The target is a RING-type E3 ubiquitin transferase from Platyhelminthes.

Target sequence: MTAEQVSAIEDAMGFDDAPEDFCDPIMGEIMEDPVRLPTSNKILDRKTIYRHLLSDPKDPFNRQPLEMSMVIPETELKEKIQAWITAKRAERSQGGEPSTSQSK

Starting minibinder: SEEAEEEEENLFRAVFRSFFPELVRMLRNGRRSERLRRRNRRRLRRLARLARRFPELSREFRRALREEVRRQ

Predicted starting complex, target first:
């Protein structure tokens, strides 16, 4: 393996349809169940923080003590994300409205 | 602030840890990893941003990747 190969990974290229604030800051995937950590005020997917806390019971951003019972569901963000997904599916199928997207 | 910097460094460590298996696969495939890179564009972009902010940690992570690729 060469330094060029590793550097190419660091020079990520890409177009990403999803807004950055809809995506998990660690895993990069669209969040299915966004939660807020009261310790750092960061938002990430419930499954991401669950996995982290199994091995390290601290907030991954600032290392403050954290338990799953403390996380706060982000219901409005979850609804926005799901509406966005619905709209994108309609656009790709081209079976929805020809004008603006329809979302739930 | 120094606290925000620490949070970003911790994010880098978390992103790298979570992405490590896929990074290893990309390096093993070399130039034939185009499909893997496309599927992971967002994560690669994030990693690239963080690596620019923390070059010493990036060097440590690249060393770990090299070692793992060599091992298998």
């Amino acid at each position: 393996m060469t330094a060029e190969q590793v550097s190419a990974i660091e020079d990520a290229m890409g177009f990403d349809d999803a807004p950055e604030d809809f995506c998990d800051p660690i895993m990069g995937e669209i969040m299915e169940d966004p939660v807020r950590l009261p310790t750092s005020n960061k938002i990430l997917d419930r499954k991401t923080i669950y996995r982290h806390l199994l091995s390290d019971p601290k907030d991954p951003f600032n290392r403050q003590p954290l338990e799953m019972s403390m996380v706060i569901p982000e219901t409005e963000l979850k609804e926005k994300i799901q509406a966005w997904i619905t709209a994108k599916r309609a656009e790709r199928s081209q079976g929805g409205e020809p004008s603006t997207s329809q979302s739930k | 602030s120094e606290e925000a910097e620490e949070e970003e460094e911790n994010l880098f460590r978390a992103v790298f840890r979570s992405f490590f298996p896929e990074l290893v696969r990309m390096l093993r495939n070399g130039r034939r990893s185009e499909r893997l890179r496309r599927r992971n564009r967002r994560r690669l972009r994030r990693l690239a941003r963080l690596a620019r902010r923390f070059p010493e940690l990036s060097r440590e992570f690249r060393r770990a990747l090299r070692e793992e690729v060599r091992r298998q």

All structures and binding effects described here are computed, and none has been measured.

## Mutant 1: E6A+S18Y

Both positions are on the binder's first helix, where Glu6 grazes target Phe61 and Ser18 only just reaches target Ile26 and Met27. The pair is predicted to be beneficial and becomes the running best.

Ala6 remains marginal, but Tyr18 lies against target Ile26, Arg51 and His52 and hydrogen-bonds to His52. The binder shifts, and its Arg17 gains a hydrogen bond to target Ser55. The tyrosine probably fills space that serine cannot, although the two substitutions are not tested separately.

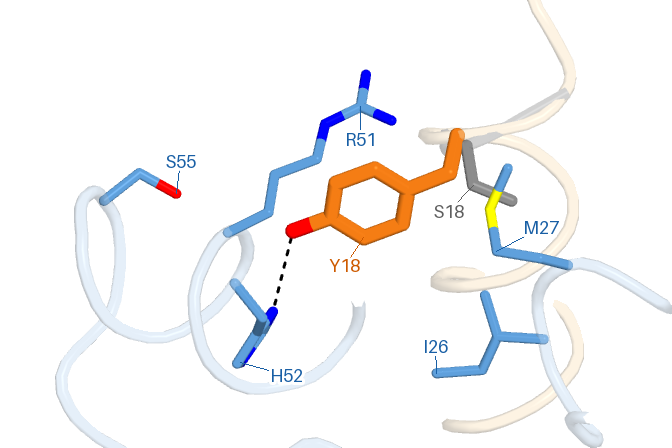
S18Y, with the old binder laid onto the new pose: old side chain gray, new one orange, and target Ile26, Met27, Arg51, His52 and Ser55 blue. Here and below, any dashes link polar atoms that lie close in one sampled model; the text goes by what most predictions agree on, which may be fewer bonds.

## Mutant 2: E9R+Y18N

Glu9, on helix 1, has no lasting contact with the target, while Tyr18 sits among target Ile26, Arg51 and His52. Predicted affinity decreases sharply, so the running best stands.

Asn18 keeps only the Ile26 contact, and Arg9 finds no partner. Hydrogen bonds from binder Arg17 to target Ser55 and from binder Arg46 to the target's Pro25 backbone also disappear. A small amide is probably a poor substitute for the ring, though the charge reversal may contribute too.

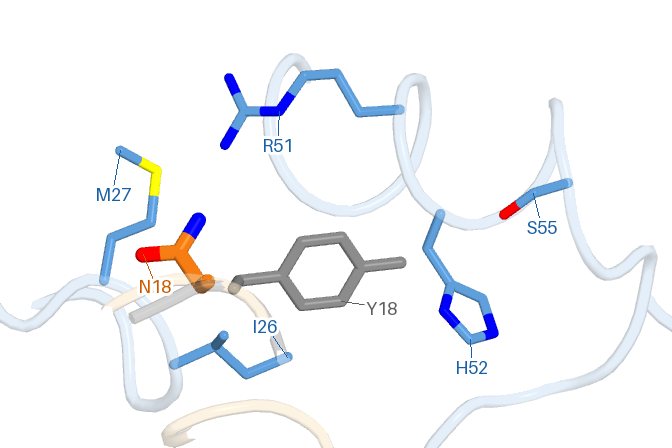
Y18N beside target Ile26, Met27, Arg51, His52 and Ser55.

## Mutant 3: V15I+F20I

On helix 1, Val15 rests against target Ile26, and Phe20 makes no consistent contact with the target. This mutant is expected to be a stronger binder, and both substitutions join E6A+S18Y in the running best.

Ile15 still meets Ile26, and Ile20 stays out of the interface. The extra carbon at position 15 may make the hydrophobic fit snugger, but an indirect effect of Ile20 cannot be excluded.

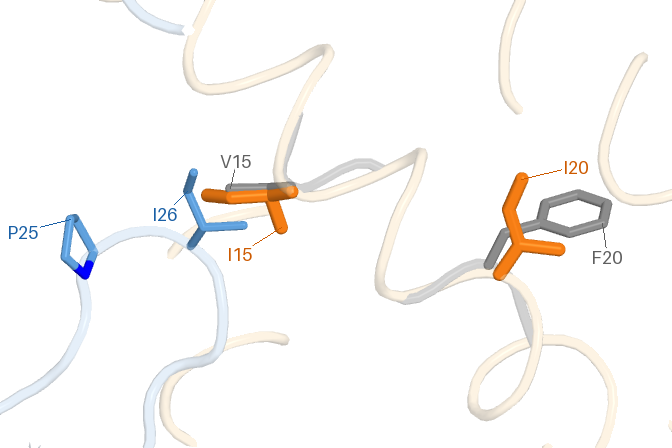
V15I and F20I, shown with target Pro25 and Ile26.

## Mutant 4: N10K+R38K

Asn10, on helix 1, leans on target Phe61 and hydrogen-bonds to its backbone, whereas Arg38, on helix 2, has no regular partner. The combination is predicted to be strongly deleterious and is dropped.

The binder can no longer be placed reliably on the target, so there are no new contacts to read. N10K is the likelier cause, since a long, charged lysine would struggle to reproduce a short amide's hydrogen bond.

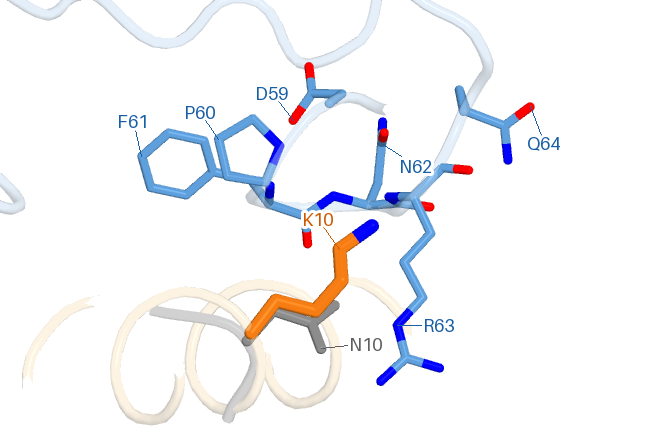
N10K laid onto the earlier design's pose, near target Pro60, Phe61, Asn62 and Arg63.

## Mutant 5: E2A+P21E

Neither Glu2 nor Pro21, both in helix 1, holds a contact with the target. The modelled interface deteriorates badly when they are replaced.

Glu21 does form a salt bridge with target Arg51, and binder Arg38 and Arg39 now reach target Asp11 and Glu29, respectively. However, binder Arg25 comes close to the likewise positive Arg51, and binder Arg42 loses its bonds to target Glu20 and the Ala18 backbone. The rearrangement seems to cost more than the new salt bridge returns.

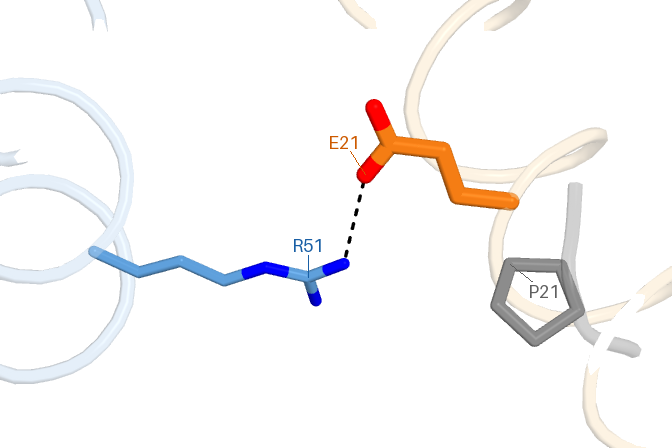
P21E and target Arg51.

## Mutant 6: E9R+E22D

Glu9 and Glu22 are helix 1 residues without stable target contacts. Changing them is expected to hurt a great deal, and the running best is retained.

Neither new side chain engages the target, so the contacts do not explain the result. Both mutants containing E9R fare poorly, which casts suspicion on it without isolating it.

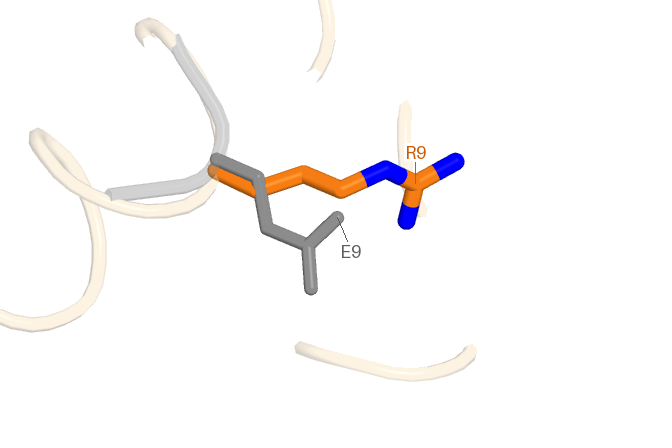
E9R, with no target residue close enough to be drawn.

## Mutant 7: R17K+R53L

In the running best, Arg17 on helix 1 only brushes target His52, Ser55 and Asp56, and Arg53 on helix 2 is outside the interface. The pair is predicted to be roughly neutral and is not carried forward.

Lys17 hydrogen-bonds to Ser55, while Leu53 makes no lasting contact. This edge of the site appears to accept either long, positive side chain.

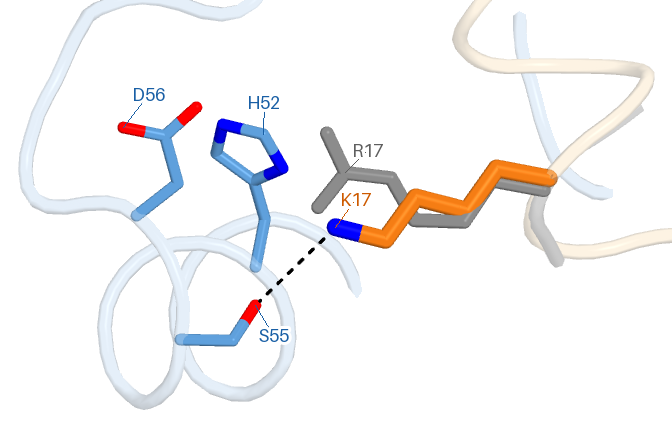
R17K next to target His52, Ser55 and Asp56.

## Mutant 8: E7Q+Y18I

Glu7, on helix 1, forms a salt bridge with target Lys42 and lies against target Phe61. Binder Tyr18 contacts target Ile26, Arg51 and His52. The mutant is expected to be a much weaker binder.

No trustworthy binding mode emerges. Glutamine lacks the charge for the salt bridge, and isoleucine has neither tyrosine's ring nor its hydroxyl, so either loss could be responsible.

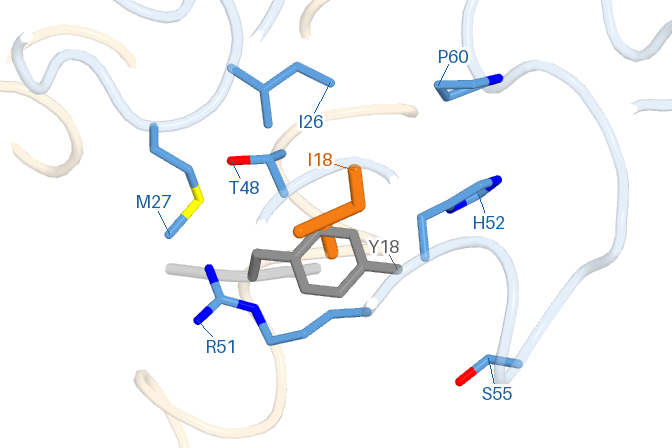
Y18I among target residues including Ile26, Met27, Arg51 and His52.

## Mutant 9: A14I+R17Y

Binder Ala14 sits directly against target Ile26, and Arg17, a turn further along helix 1, skims target His52, Ser55 and Asp56. Predicted affinity decreases steeply with these substitutions.

The binder's position becomes uncertain. A branched isoleucine may crowd the spot where alanine fits, or tyrosine may suit the polar edge less well than arginine and lysine do.

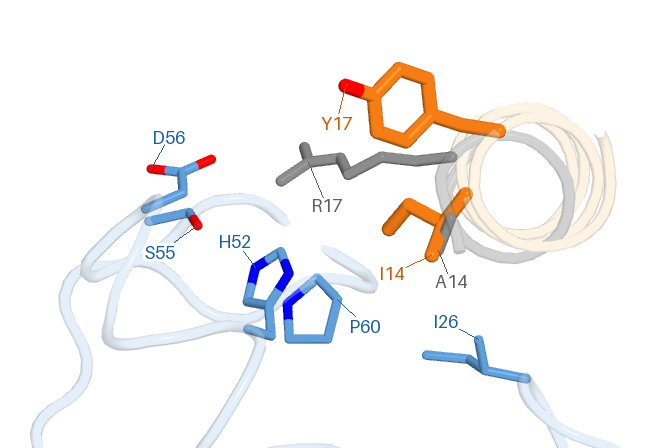
A14I and R17Y with target Ile26, His52, Ser55, Asp56 and Pro60.

## Mutant 10: I15M+R42H

Binder Ile15 touches target Ile26. On helix 2, binder Arg42 pairs with target Glu20, hydrogen-bonds to the backbone of target Phe15 and Ala18, and lies along target Cys23 and Gly28. Replacing both is predicted to be highly deleterious.

Met15 keeps the Ile26 contact, but His42 merely grazes target Asp16, and binder Arg46 loses its bond to the target's Asp24 backbone. Binder Arg39 gains a salt bridge to target Glu10 and binder Arg43 reaches target Gly28, without making up the difference. Histidine is probably too short and too weakly charged to stand in for arginine.

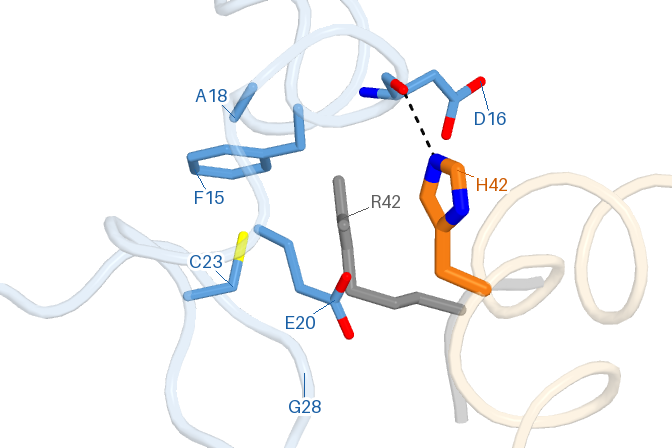
R42H with target Phe15, Asp16, Ala18, Glu20, Cys23 and Gly28.

## Mutant 11: L11A+R39M

Leu11, on helix 1, nestles against target Pro25 and Phe61, while Arg39 on helix 2 has no persistent contact in the running best. Here the modelled interface deteriorates severely.

The prediction does not settle on a dependable complex. Trimming leucine to a methyl group would leave a gap beside two nonpolar rings, which makes L11A the more plausible cause.

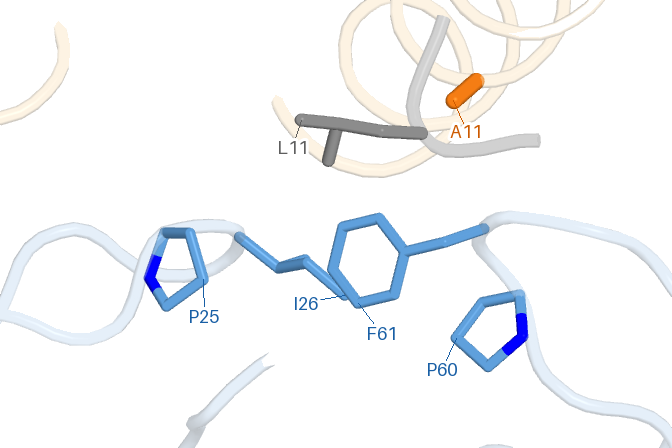
L11A facing target Pro25, Ile26, Pro60 and Phe61.

## Mutant 12: E7F+R17Y

Binder Glu7 engages target Lys42 and Phe61, and binder Arg17 lightly touches target His52, Ser55 and Asp56. Making both aromatic is expected to hurt substantially.

The binder has no reliable placement. Phenylalanine could in principle stack on Phe61, but it cannot keep the salt bridge. R17Y also appears in mutant 9 and may share the blame.

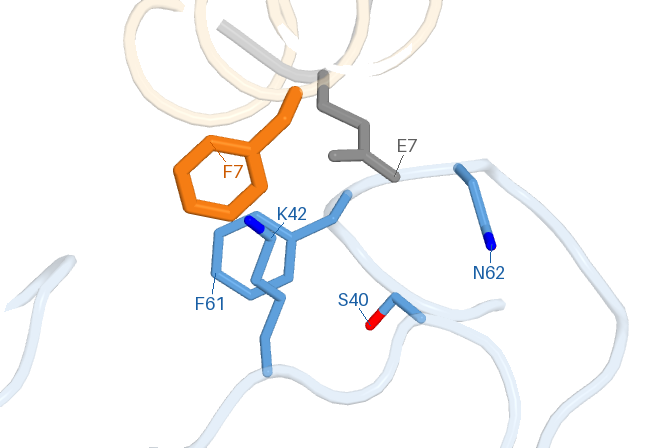
E7F laid onto the earlier design's pose, by target Ser40, Lys42, Phe61 and Asn62.

## Mutant 13: R39A+R42K

On helix 2, Arg39 has no fixed partner, whereas Arg42 ties target Glu20 to the backbone of target Phe15 and Ala18. The result is expected to be a far weaker binder.

Ala39 stays out of contact, the new lysine only rests against target Asp16, and binder Glu7 slips off target Phe61. Positive charge alone appears insufficient: arginine's flat guanidinium can span neighbouring acceptors in a way that lysine's compact amino group cannot.

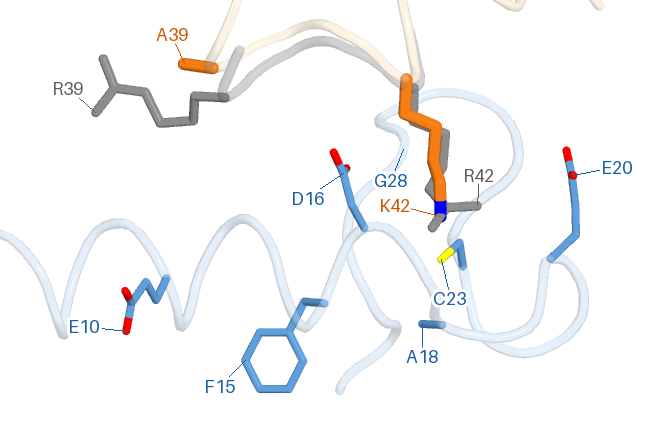
R42K and R39A with target residues including Phe15, Asp16, Ala18 and Glu20.

## Mutant 14: E7D+N10R

Binder Glu7 and Asn10 both touch target Phe61, with Glu7 also pairing with target Lys42 and Asn10 bonding to the Phe61 backbone. Predicted affinity decreases greatly.

The bound arrangement is too uncertain to interpret. Aspartate keeps the charge but may fall short of the lysine, while arginine may be too long for the backbone bond and could be repelled by target Arg63.

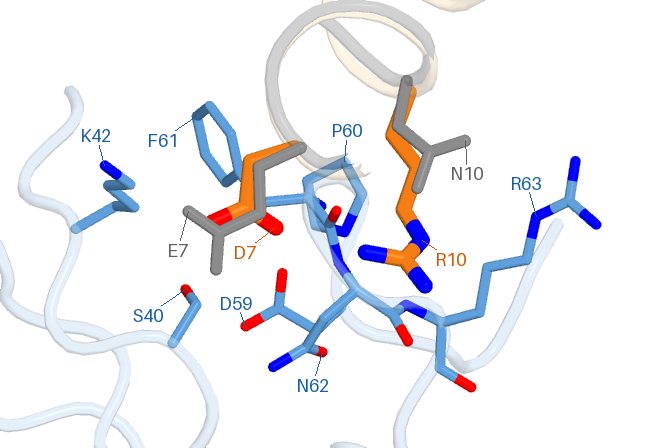
E7D and N10R laid onto the earlier design's pose, near target Lys42, Asp59, Phe61 and Arg63.

## Mutant 15: A14M+R42P

Binder Ala14 contacts target Ile26, and binder Arg42 holds the network around target Glu20. These substitutions are predicted to be very deleterious.

Met14 keeps Ile26 and extends to target Pro60, so a larger residue can be accommodated there. Pro42, however, makes no lasting contact, and binder Arg46 loses its bond to the target's Asp24 backbone. Losing the arginine probably dominates, and proline may also distort helix 2.

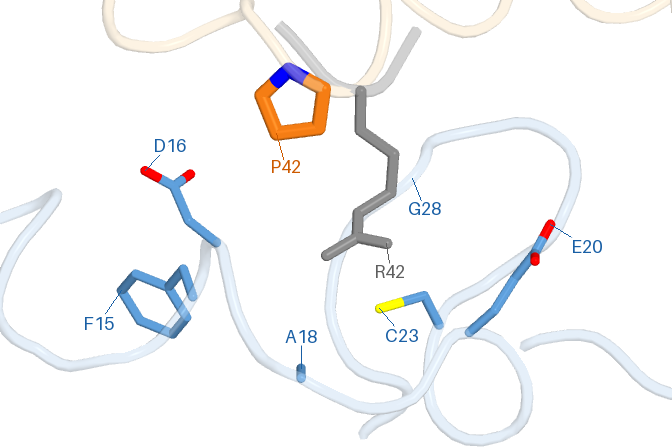
R42P with target Phe15, Asp16, Ala18, Glu20, Cys23 and Gly28.

## Mutant 16: Y18W+R38Y

Binder Tyr18 fits against target Ile26 and Arg51 and bonds to target His52, while binder Arg38 has no steady partner. The modelled interface deteriorates drastically.

No convincing docked position remains. Tryptophan is aromatic but bulkier, and its hydrogen-bond donor sits elsewhere, so the site may need tyrosine's particular shape. An effect of R38Y is also possible.

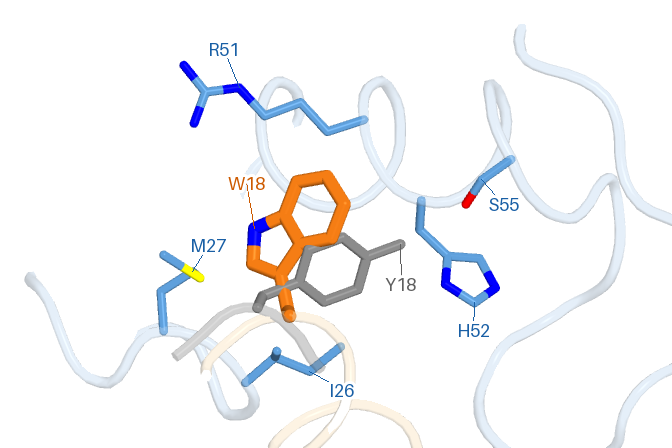
Y18W beside target Ile26, Met27, Arg51, His52 and Ser55.

## Mutant 17: E7W+R35W

Binder Glu7 contacts target Lys42 and Phe61, and Arg35 on helix 2 does not consistently reach the target. Tryptophan at both positions is expected to hurt severely.

Again the complex cannot be modelled with confidence. Every replacement of Glu7 ends this way, which suggests that both its charge and its length matter, although each comes with a second substitution.

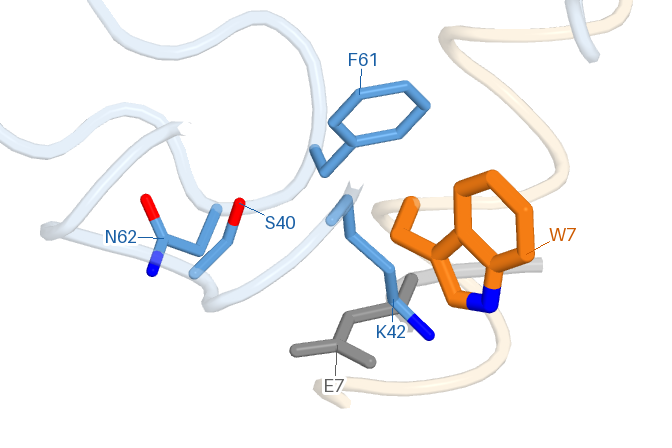
E7W near target Ser40, Lys42, Phe61 and Asn62.

## The final design and what the predictions favor

The overall best is mutant 3, which carries E6A+V15I+S18Y+F20I. It is expected to be a stronger binder than the starting design, and its interface is modelled with confidence.

Final sequence: SEEAEAEEENLFRAIFRYFIPELVRMLRNGRRSERLRRRNRRRLRRLARLARRFPELSREFRRALREEVRRQ

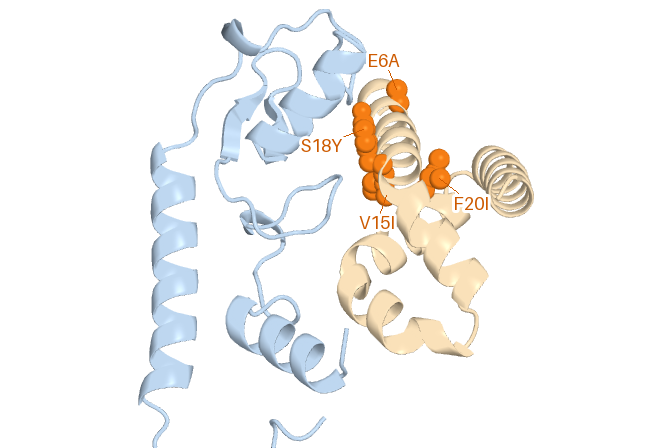
The whole final complex, with the target pale blue, the binder pale orange and the side chains that differ from the start as orange spheres.

On helix 1, the predictions favor a nonpolar face of Leu11, Ala14 and Ile15 covering target Pro25, Ile26 and Phe61. At one end, they favor glutamate at position 7 for target Lys42 and asparagine at position 10 for the Phe61 backbone. At the other, they favor tyrosine at position 18, which combines packing with a hydrogen bond to target His52. Position 17 appears to take arginine or lysine.

On helix 2, they favor arginines that meet the target's acidic side chains and exposed backbone. Binder Arg42 has the most support, since mutants with histidine, lysine or proline there all fare much worse. In the final model, binder Arg41 pairs with target Asp16, binder Arg43 bonds to the target's Met27 backbone, and binder Arg46 engages target Glu20 and the Asp24 and Pro25 backbone, although these positions are never varied.

The predictions argue against shrinking Leu11, replacing Glu7, Asn10, Tyr18 or Arg42 of the binder even with similar residues, and adding a peripheral salt bridge at the expense of the Arg42 network. E9R and R17Y also deserve caution. Because the substitutions all come in pairs, each of these preferences remains an inference.